User: The target is a putative phage tail assembly chaperone from Alteromonadales.

Target sequence: MKKQLTLTVQDTDYTFLVTTAAYNRLVNASPNNPSGAVIQFLESTVIADHKAALQTLMDEQPAAPQSMGEVLVKHFAPRVEVTLKK

Starting minibinder: SDDITVTVEASPDDPNLVRVTIRDSDGDYQYSDIPLEDYLDPESFFSLLRFILFIFRLRKAQQ

Predicted starting complex, target first:
């Protein structure tokens, strides 16, 4: 599965091409190395035209990588509620 | 809605890392190592803690 997702941070857009492989790498690596895993995820999925701006944002805003990663994960694999019909 | 316990300690093998442990009432737990410098900066620490908790809940939902 592959989704193109665009985030707006401080009035600038950052576009990501998120795949199941990238999603799984993030989820599996994040317990042990959360800061490194989320940075690698963002850098490996951002479109080339936005990569330099992303790197600057992450250097200047320490909370941005974690916040962006969470939003991308939520929109890539949203929760689906399942209920039993009686 | 579960009670979550967060504990913070020095990483046993690396003085530049802090180990954050998440444990819930079901007995599930997760260890995460973060740089000491991020632990000492409250903005960085809170953002990482939020992300660590998000991952813990996400992985638990996949079980």
């Amino acid at each position: 599965m592959k989704k193109q997702l665009t985030l707006t941070v401080q009035d600038t857009d950052y576009t990501f091409l998120v795949t199941t492989a990238a999603y799984n790498r993030l989820v599996n690596a994040s317990p042990n190395n959360p800061s490194g895993a989320v940075i690698q995820f963002l850098e490996s999925t951002v479109i080339a035209d936005h990569k330099a701006a992303l790197q600057t944002l992450m250097d200047e805003q320490p909370a941005a990588p974690q916040s962006m990663g969470e939003v991308l994960v939520k929109h890539f694999a949203p929760r689906v509620e399942v209920t039993l019909k009686k | 809605s579960d009670d979550i316990t967060v504990t913070v300690e020095a990483s046993p093998d690396d003085p530049n890392l802090v180990r954050v442990t998440i444990r819930d009432s079901d007995g599930d737990y997760q260890y995460s190592d973060i740089p000491l410098e991020d632990y000492l900066d409250p903005e960085s620490f809170f953002s990482l803690l939020r992300f660590i908790l998000f991952i813990f809940r996400l992985r638990k939902a996949q079980q």

Every structure and binding outcome discussed here is computed, not measured.

Binder R50, in helix 2, forms a salt bridge with target E70 and lies near the like-charged target K74. What does R50→Q do?

Expert: The predicted effect is negative, so the starting sequence remains the working design. The variant cannot be placed reliably on the target. Losing the salt bridge probably costs more than easing the repulsion gains.

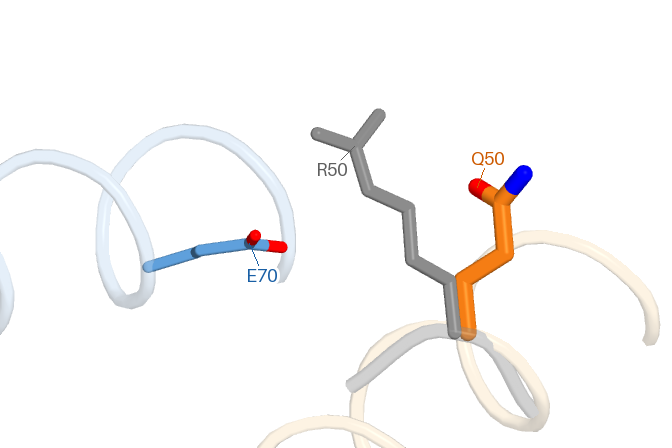
R50→Q beside target E70, with the old side chain gray, the new one orange and the target residue blue. The close-ups each come from a single predicted structure, whose polar contacts are dashed; only those that persist from model to model count as bonds in the text.

User: In the same helix, E43 grazes target P62 and A63, while I55 rests against target S30 and P31. What about E43→G + I55→M?

Expert: This variant is predicted to bind more weakly. M55 reaches target L26, V27 and S30 but leaves P31, and binder L58 gains contact with target Y23. G43 only brushes target A63. Either the lost proline contact or glycine's tendency to loosen helices could be responsible.

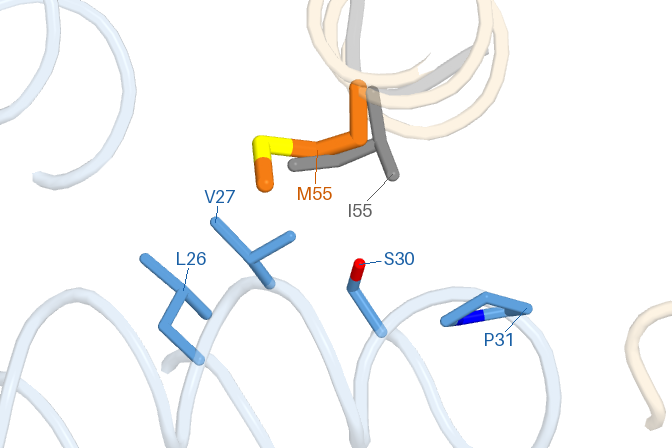
I55→M with target L26, V27, S30 and P31.

User: And L48→F + F54→V + R59→V? L48 meets target P34, S35 and Q66; F54 covers target E70, V73 and K74; R59 lies against target V27 and P31.

Expert: The calculation strongly disfavors it, and no dependable binding arrangement emerges. Valine may be too short to replace either long side chain, and phenylalanine may crowd position 48, but these effects cannot be separated.

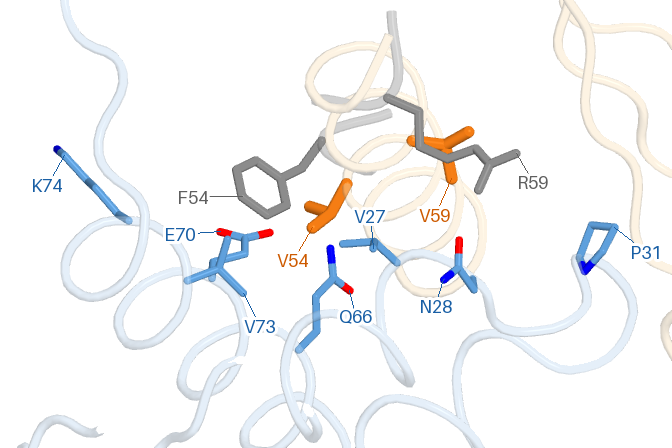
F54→V and R59→V with target V27, P31, E70, V73 and K74.

User: Binder Y31, on strand 3, only skims target P31 and N32. How does Y31→K fare?

Expert: It is predicted to bind more tightly and becomes the working design. Lysine touches the same two residues just as lightly, so the contacts do not explain the gain.

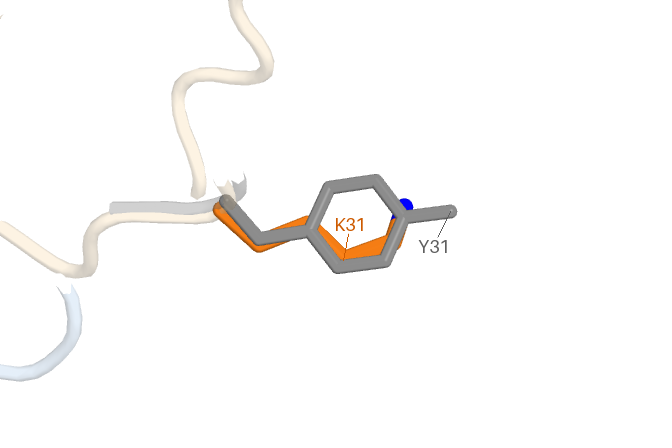
Y31→K, with no target residue near enough to draw.

User: Binder D33 makes a backbone-to-backbone hydrogen bond with target N32, and S44 in helix 2 hardly reaches target P62. What follows from D33→E + S44→V?

Expert: The predicted effect is positive, and both substitutions carry forward. E33 keeps the backbone bond, while V44 now sits against target P62. A nonpolar side chain meeting the proline ring is a plausible reason, though neither substitution is tested alone.

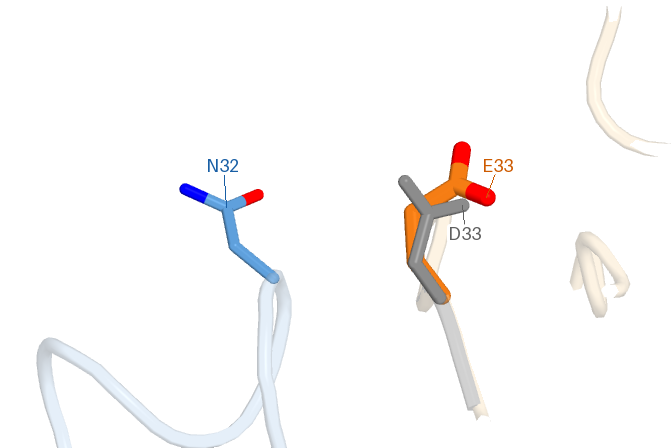
D33→E beside target N32.

User: What about R59→K alone, where arginine leans on target V27 and P31?

Expert: Predicted binding is essentially unchanged, so the working design keeps arginine. Lysine holds both contacts, suggesting that either long, basic side chain serves. Binder F51 also gains contact with target E70, and L58 with target V27, without evident benefit.

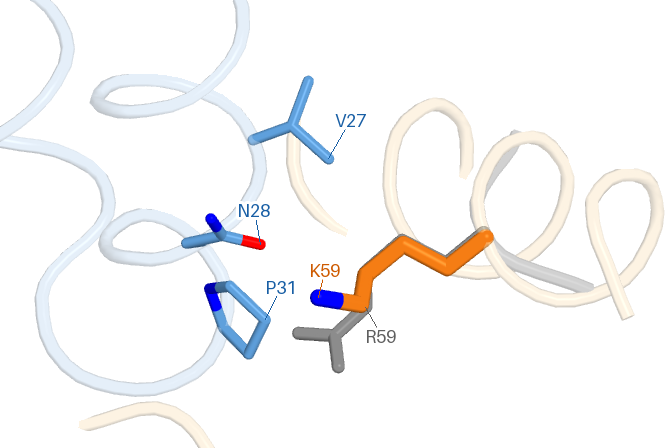
R59→K with target V27, N28 and P31.

User: Binder Q30, E43 and I52 now contact target P31, A63 and P34, respectively. What does Q30→M + E43→M + I52→W do?

Expert: It is predicted to bind far more weakly, and its position on the target is uncertain. Tryptophan may be too bulky beside target P34, although either methionine could contribute.

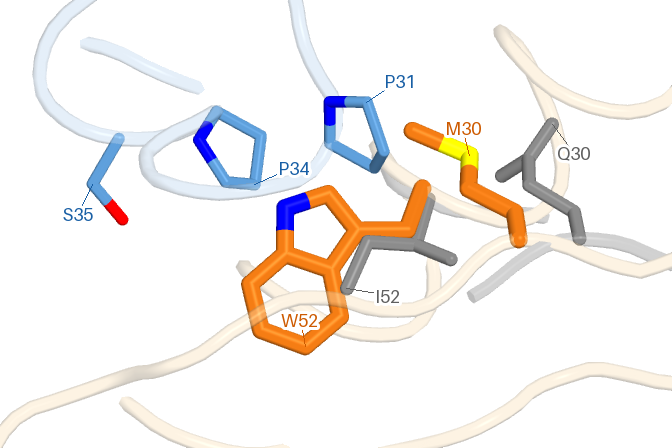
I52→W and Q30→M with target P31, P34 and S35.

User: Consider I55→V + L58→H + R59→E. I55 touches target S30 and P31, L58 brushes target Y23, V27 and V73, and R59 meets target V27 and P31.

Expert: The predicted effect is strongly negative. H58 hydrogen-bonds to target Y23 and presses against Y23 and V73. However, V55 retains only target S30, E59 retains only target V27, and binder E43 leaves target A63. Uncovering target P31 may outweigh the new hydrogen bond.

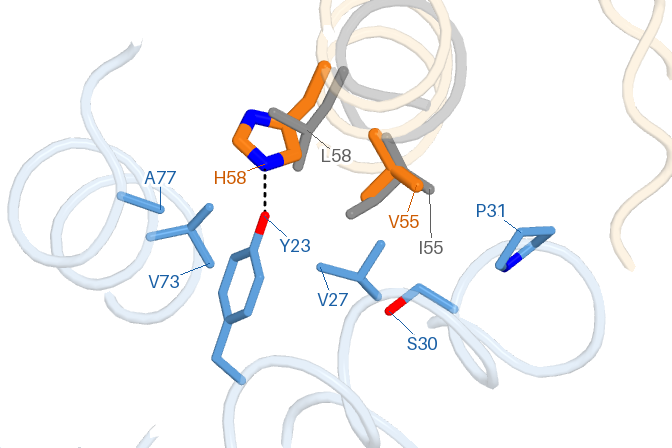
L58→H and I55→V with target Y23, V27, S30, P31 and V73.

User: How about I52→R + I55→Y? The first isoleucine lies against target P34, the second against target S30 and P31.

Expert: This pair is heavily disfavored by the calculation and yields no trustworthy complex. A charged group and a large ring probably fit these prolines less well than compact hydrocarbon side chains do.

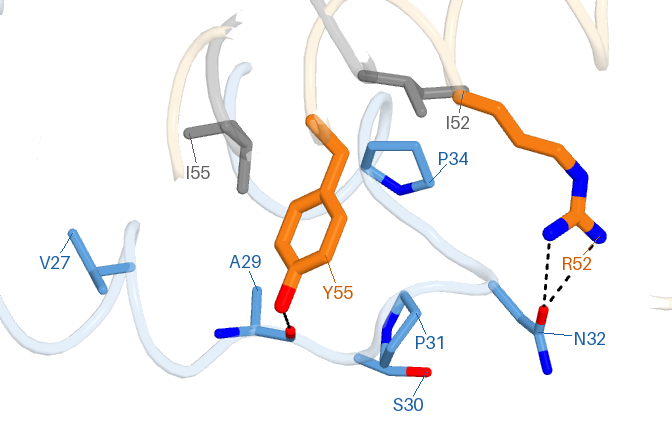
I55→Y and I52→R with target V27, S30, P31 and P34.

User: Binder D3 sits in a loop without lasting target contact. Does D3→G matter?

Expert: The predicted effect is neutral, and the substitution is not kept. Glycine makes no lasting contact either, as expected for a position outside the interface.

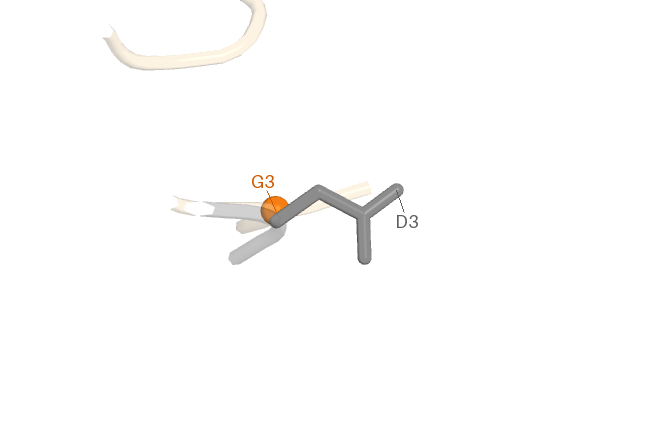
D3→G, with no target residue close enough to show.

User: In helix 2, E43 and S47 touch target A63, and V44 touches target P62. What happens with E43→W + V44→E + S47→T?

Expert: The variant is predicted to bind much more weakly. Each position keeps its partner, so the contacts offer no clear explanation. Charged glutamate may suit the proline less well than valine does.

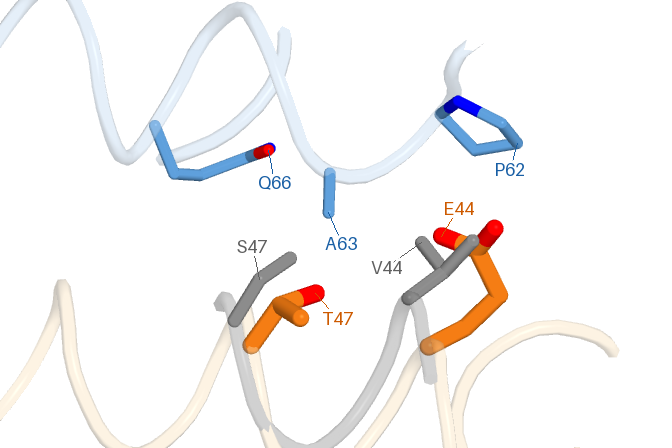
S47→T and V44→E with target P62, A63 and Q66.

User: Binder S32 hydrogen-bonds to the backbone of target P31 and touches target P34, while F54 spans target E70, V73 and K74. What of S32→T + F54→N?

Expert: The calculation strongly disfavors it and finds no reliable placement. Small, polar asparagine probably cannot replace the ring's broad contact, and threonine's extra methyl might disturb the hydrogen bond.

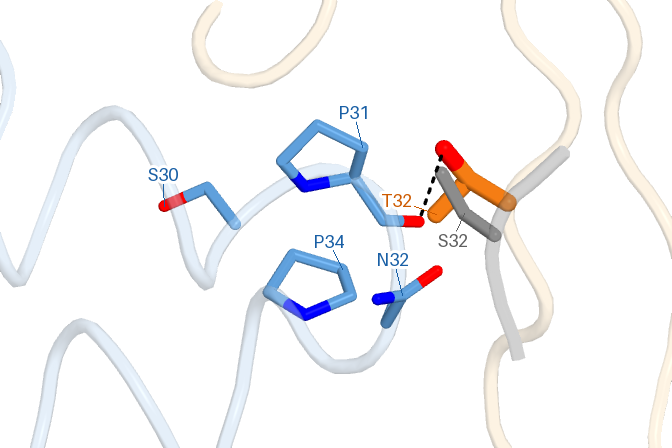
S32→T with target S30, P31, N32 and P34.

User: And E33→T + L58→F? E33 pairs with the backbone of target N32, and L58 lightly touches target Y23, V27 and V73.

Expert: The predicted effect is negative. T33 preserves the backbone bond, and F58 settles against all three neighbors. Binder F51 gains target E70, while E43 loses target A63. The contacts leave the cause unclear, but fuller packing at one position does not guarantee a gain.

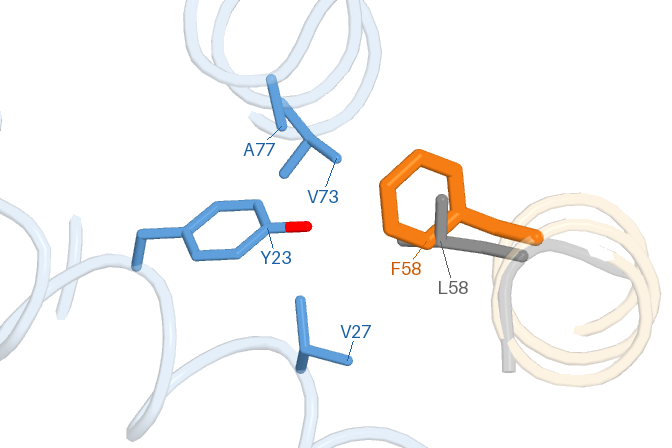
L58→F with target Y23, V27, V73 and A77.

User: Binder Q30, on strand 3, rests on target P31. What does Q30→E do?

Expert: It is predicted to bind more weakly, although the contact survives. The two side chains have nearly the same shape, so the likely cost is placing a negative charge against a nonpolar ring.

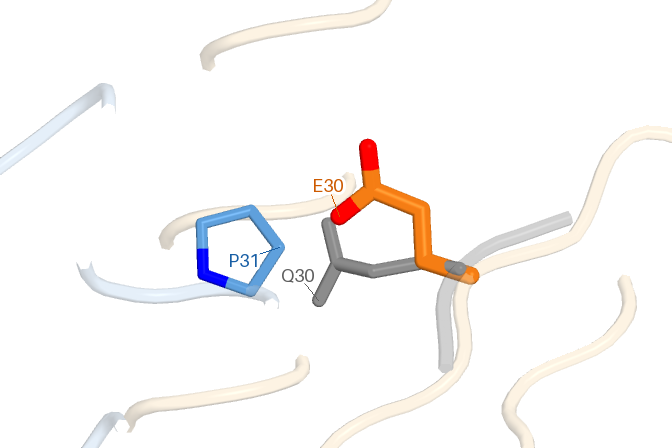
Q30→E beside target P31.

User: What about D13→N + F45→R + R59→K? Loop residue D13 and helix residue F45 have no persistent target contact, while R59 touches target V27 and P31.

Expert: The calculation favors this variant, which becomes the working design. K59 keeps both contacts, and N13 and R45 gain no stable ones. Binder S47 adds a hydrogen bond to the backbone of target A63, while L48 leaves target P34. Since R59→K alone is neutral, the other substitutions probably contribute indirectly, perhaps through charge or helix positioning.

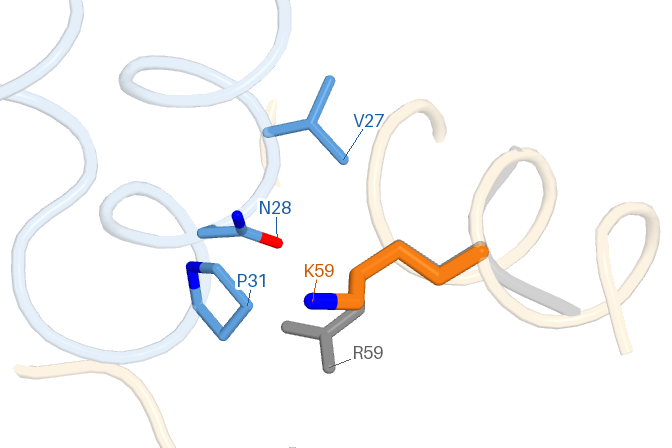
R59→K beside target V27, N28 and P31.

User: Binder F51 nestles among target S30, P34, V38 and Q66, and binder Q62 hydrogen-bonds to target Y23. How does F51→Q + Q62→F fare?

Expert: Its predicted effect is strongly negative, with no well-defined complex. Glutamine probably fills the aromatic ring's space poorly, and phenylalanine cannot make the side-chain hydrogen bond. Either loss could matter.

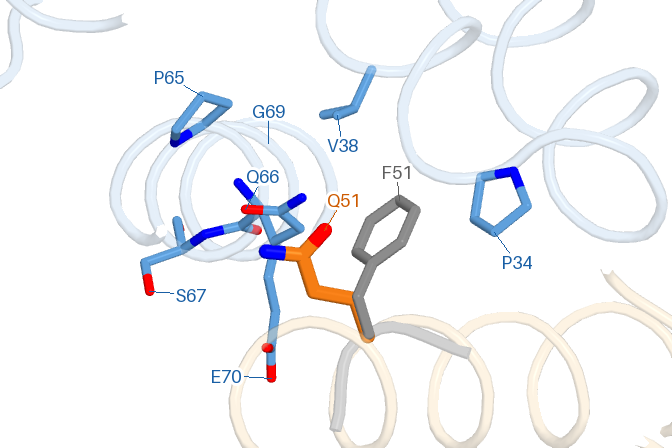
F51→Q, overlaid on the earlier design's pose, with target P34, V38, Q66 and E70.

User: Consider K31→R + F54→Y + K59→E. K31 grazes target P31 and N32, F54 covers target E70, V73 and K74, and K59 meets target V27 and P31.

Expert: The variant is predicted to bind far more weakly and cannot be positioned with confidence. Tyrosine's hydroxyl may be hard to accommodate, or the charge reversal at 59 may hurt, but neither is isolated.

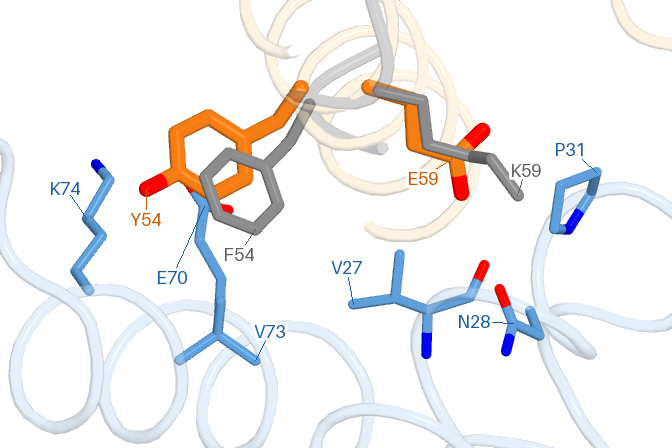
F54→Y and K59→E, overlaid on the earlier design's pose, with target V27, P31, E70, V73 and K74.

User: Binder I55 and K59 share target P31 and also touch target S30 and V27, respectively. What does I55→T + K59→Y do?

Expert: It is strongly disfavored by the calculation. T55 keeps only target S30, Y59 has no lasting contact, and binder F51 loses target S30. Once more, withdrawing helix 2 side chains from target P31 is a likely cost.

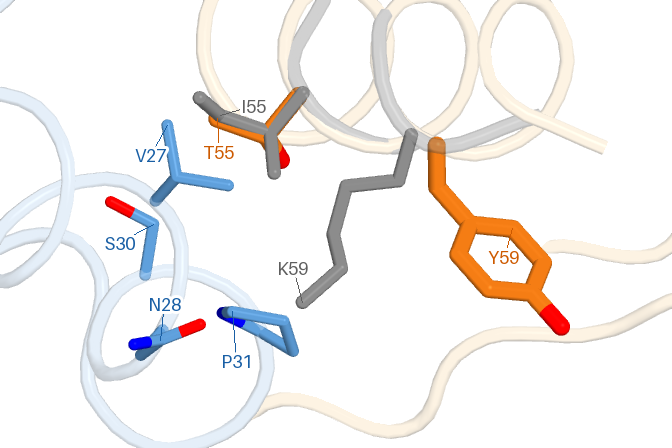
I55→T and K59→Y with target V27, N28, S30 and P31.

User: And E33→H + I55→M, where E33 bonds to the backbone of target N32 and I55 contacts target S30 and P31?

Expert: The predicted effect is negative. H33 keeps the backbone bond and adds another hydrogen bond to target N32. M55 again leaves target P31 to lie against L26, V27 and S30, and binder F51 loses target S30. Both variants containing M55 are disfavored, which casts suspicion on methionine without isolating it.

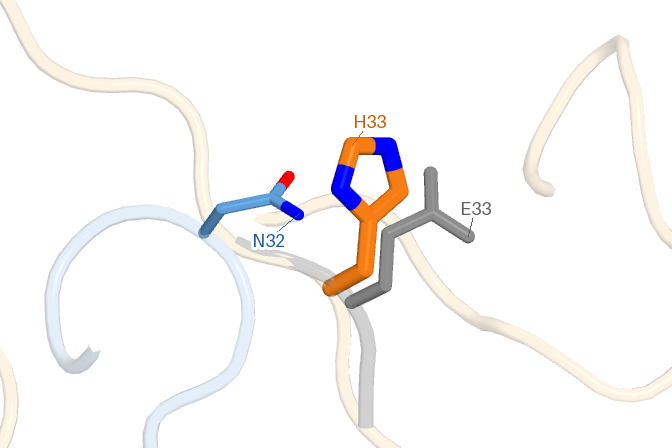
E33→H beside target N32.

User: Which design comes out best overall?

Expert: The working design, carrying D13→N + Y31→K + D33→E + S44→V + F45→R + R59→K. It is predicted to bind far more tightly than the start, and its interface is modelled with confidence.

Final sequence: SDDITVTVEASPNDPNLVRVTIRDSDGDYQKSEIPLEDYLDPEVRFSLLRFILFIFRLKKAQQ

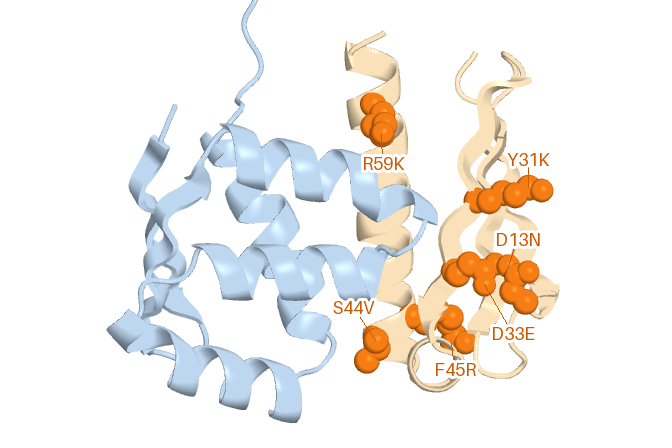
The final complex, with the target pale blue, the binder pale orange and side chains that differ from the start as orange spheres.

User: What does this target want from a binder?

Expert: The predictions favor a helix that covers the target's prolines with fitted nonpolar side chains: binder V44 on target P62, F51 and I52 on target P34, and I55 on target P31. Binder F54 supplies a ring across target E70, V73 and K74, while lysine or arginine at binder position 59 reaches target V27 and P31. Most of this evidence comes from combined substitutions, so individual preferences remain inferences.

The favored design also pairs binder R50 with target E70 and uses binder S47 and Q62 for hydrogen bonds to target A63 and Y23. On strand 3, S32 and E33 bond to the target backbone at P31 and N32. Single substitutions support arginine at binder position 50, neutral glutamine at 30, and lysine over tyrosine at 31.

The predictions argue against adding acidic groups beside the prolines, replacing the two interface phenylalanines with smaller or more polar residues, and resizing binder I52 or I55. They favor preserving the fit around target P31 and P34 over trading it for extra contacts nearby.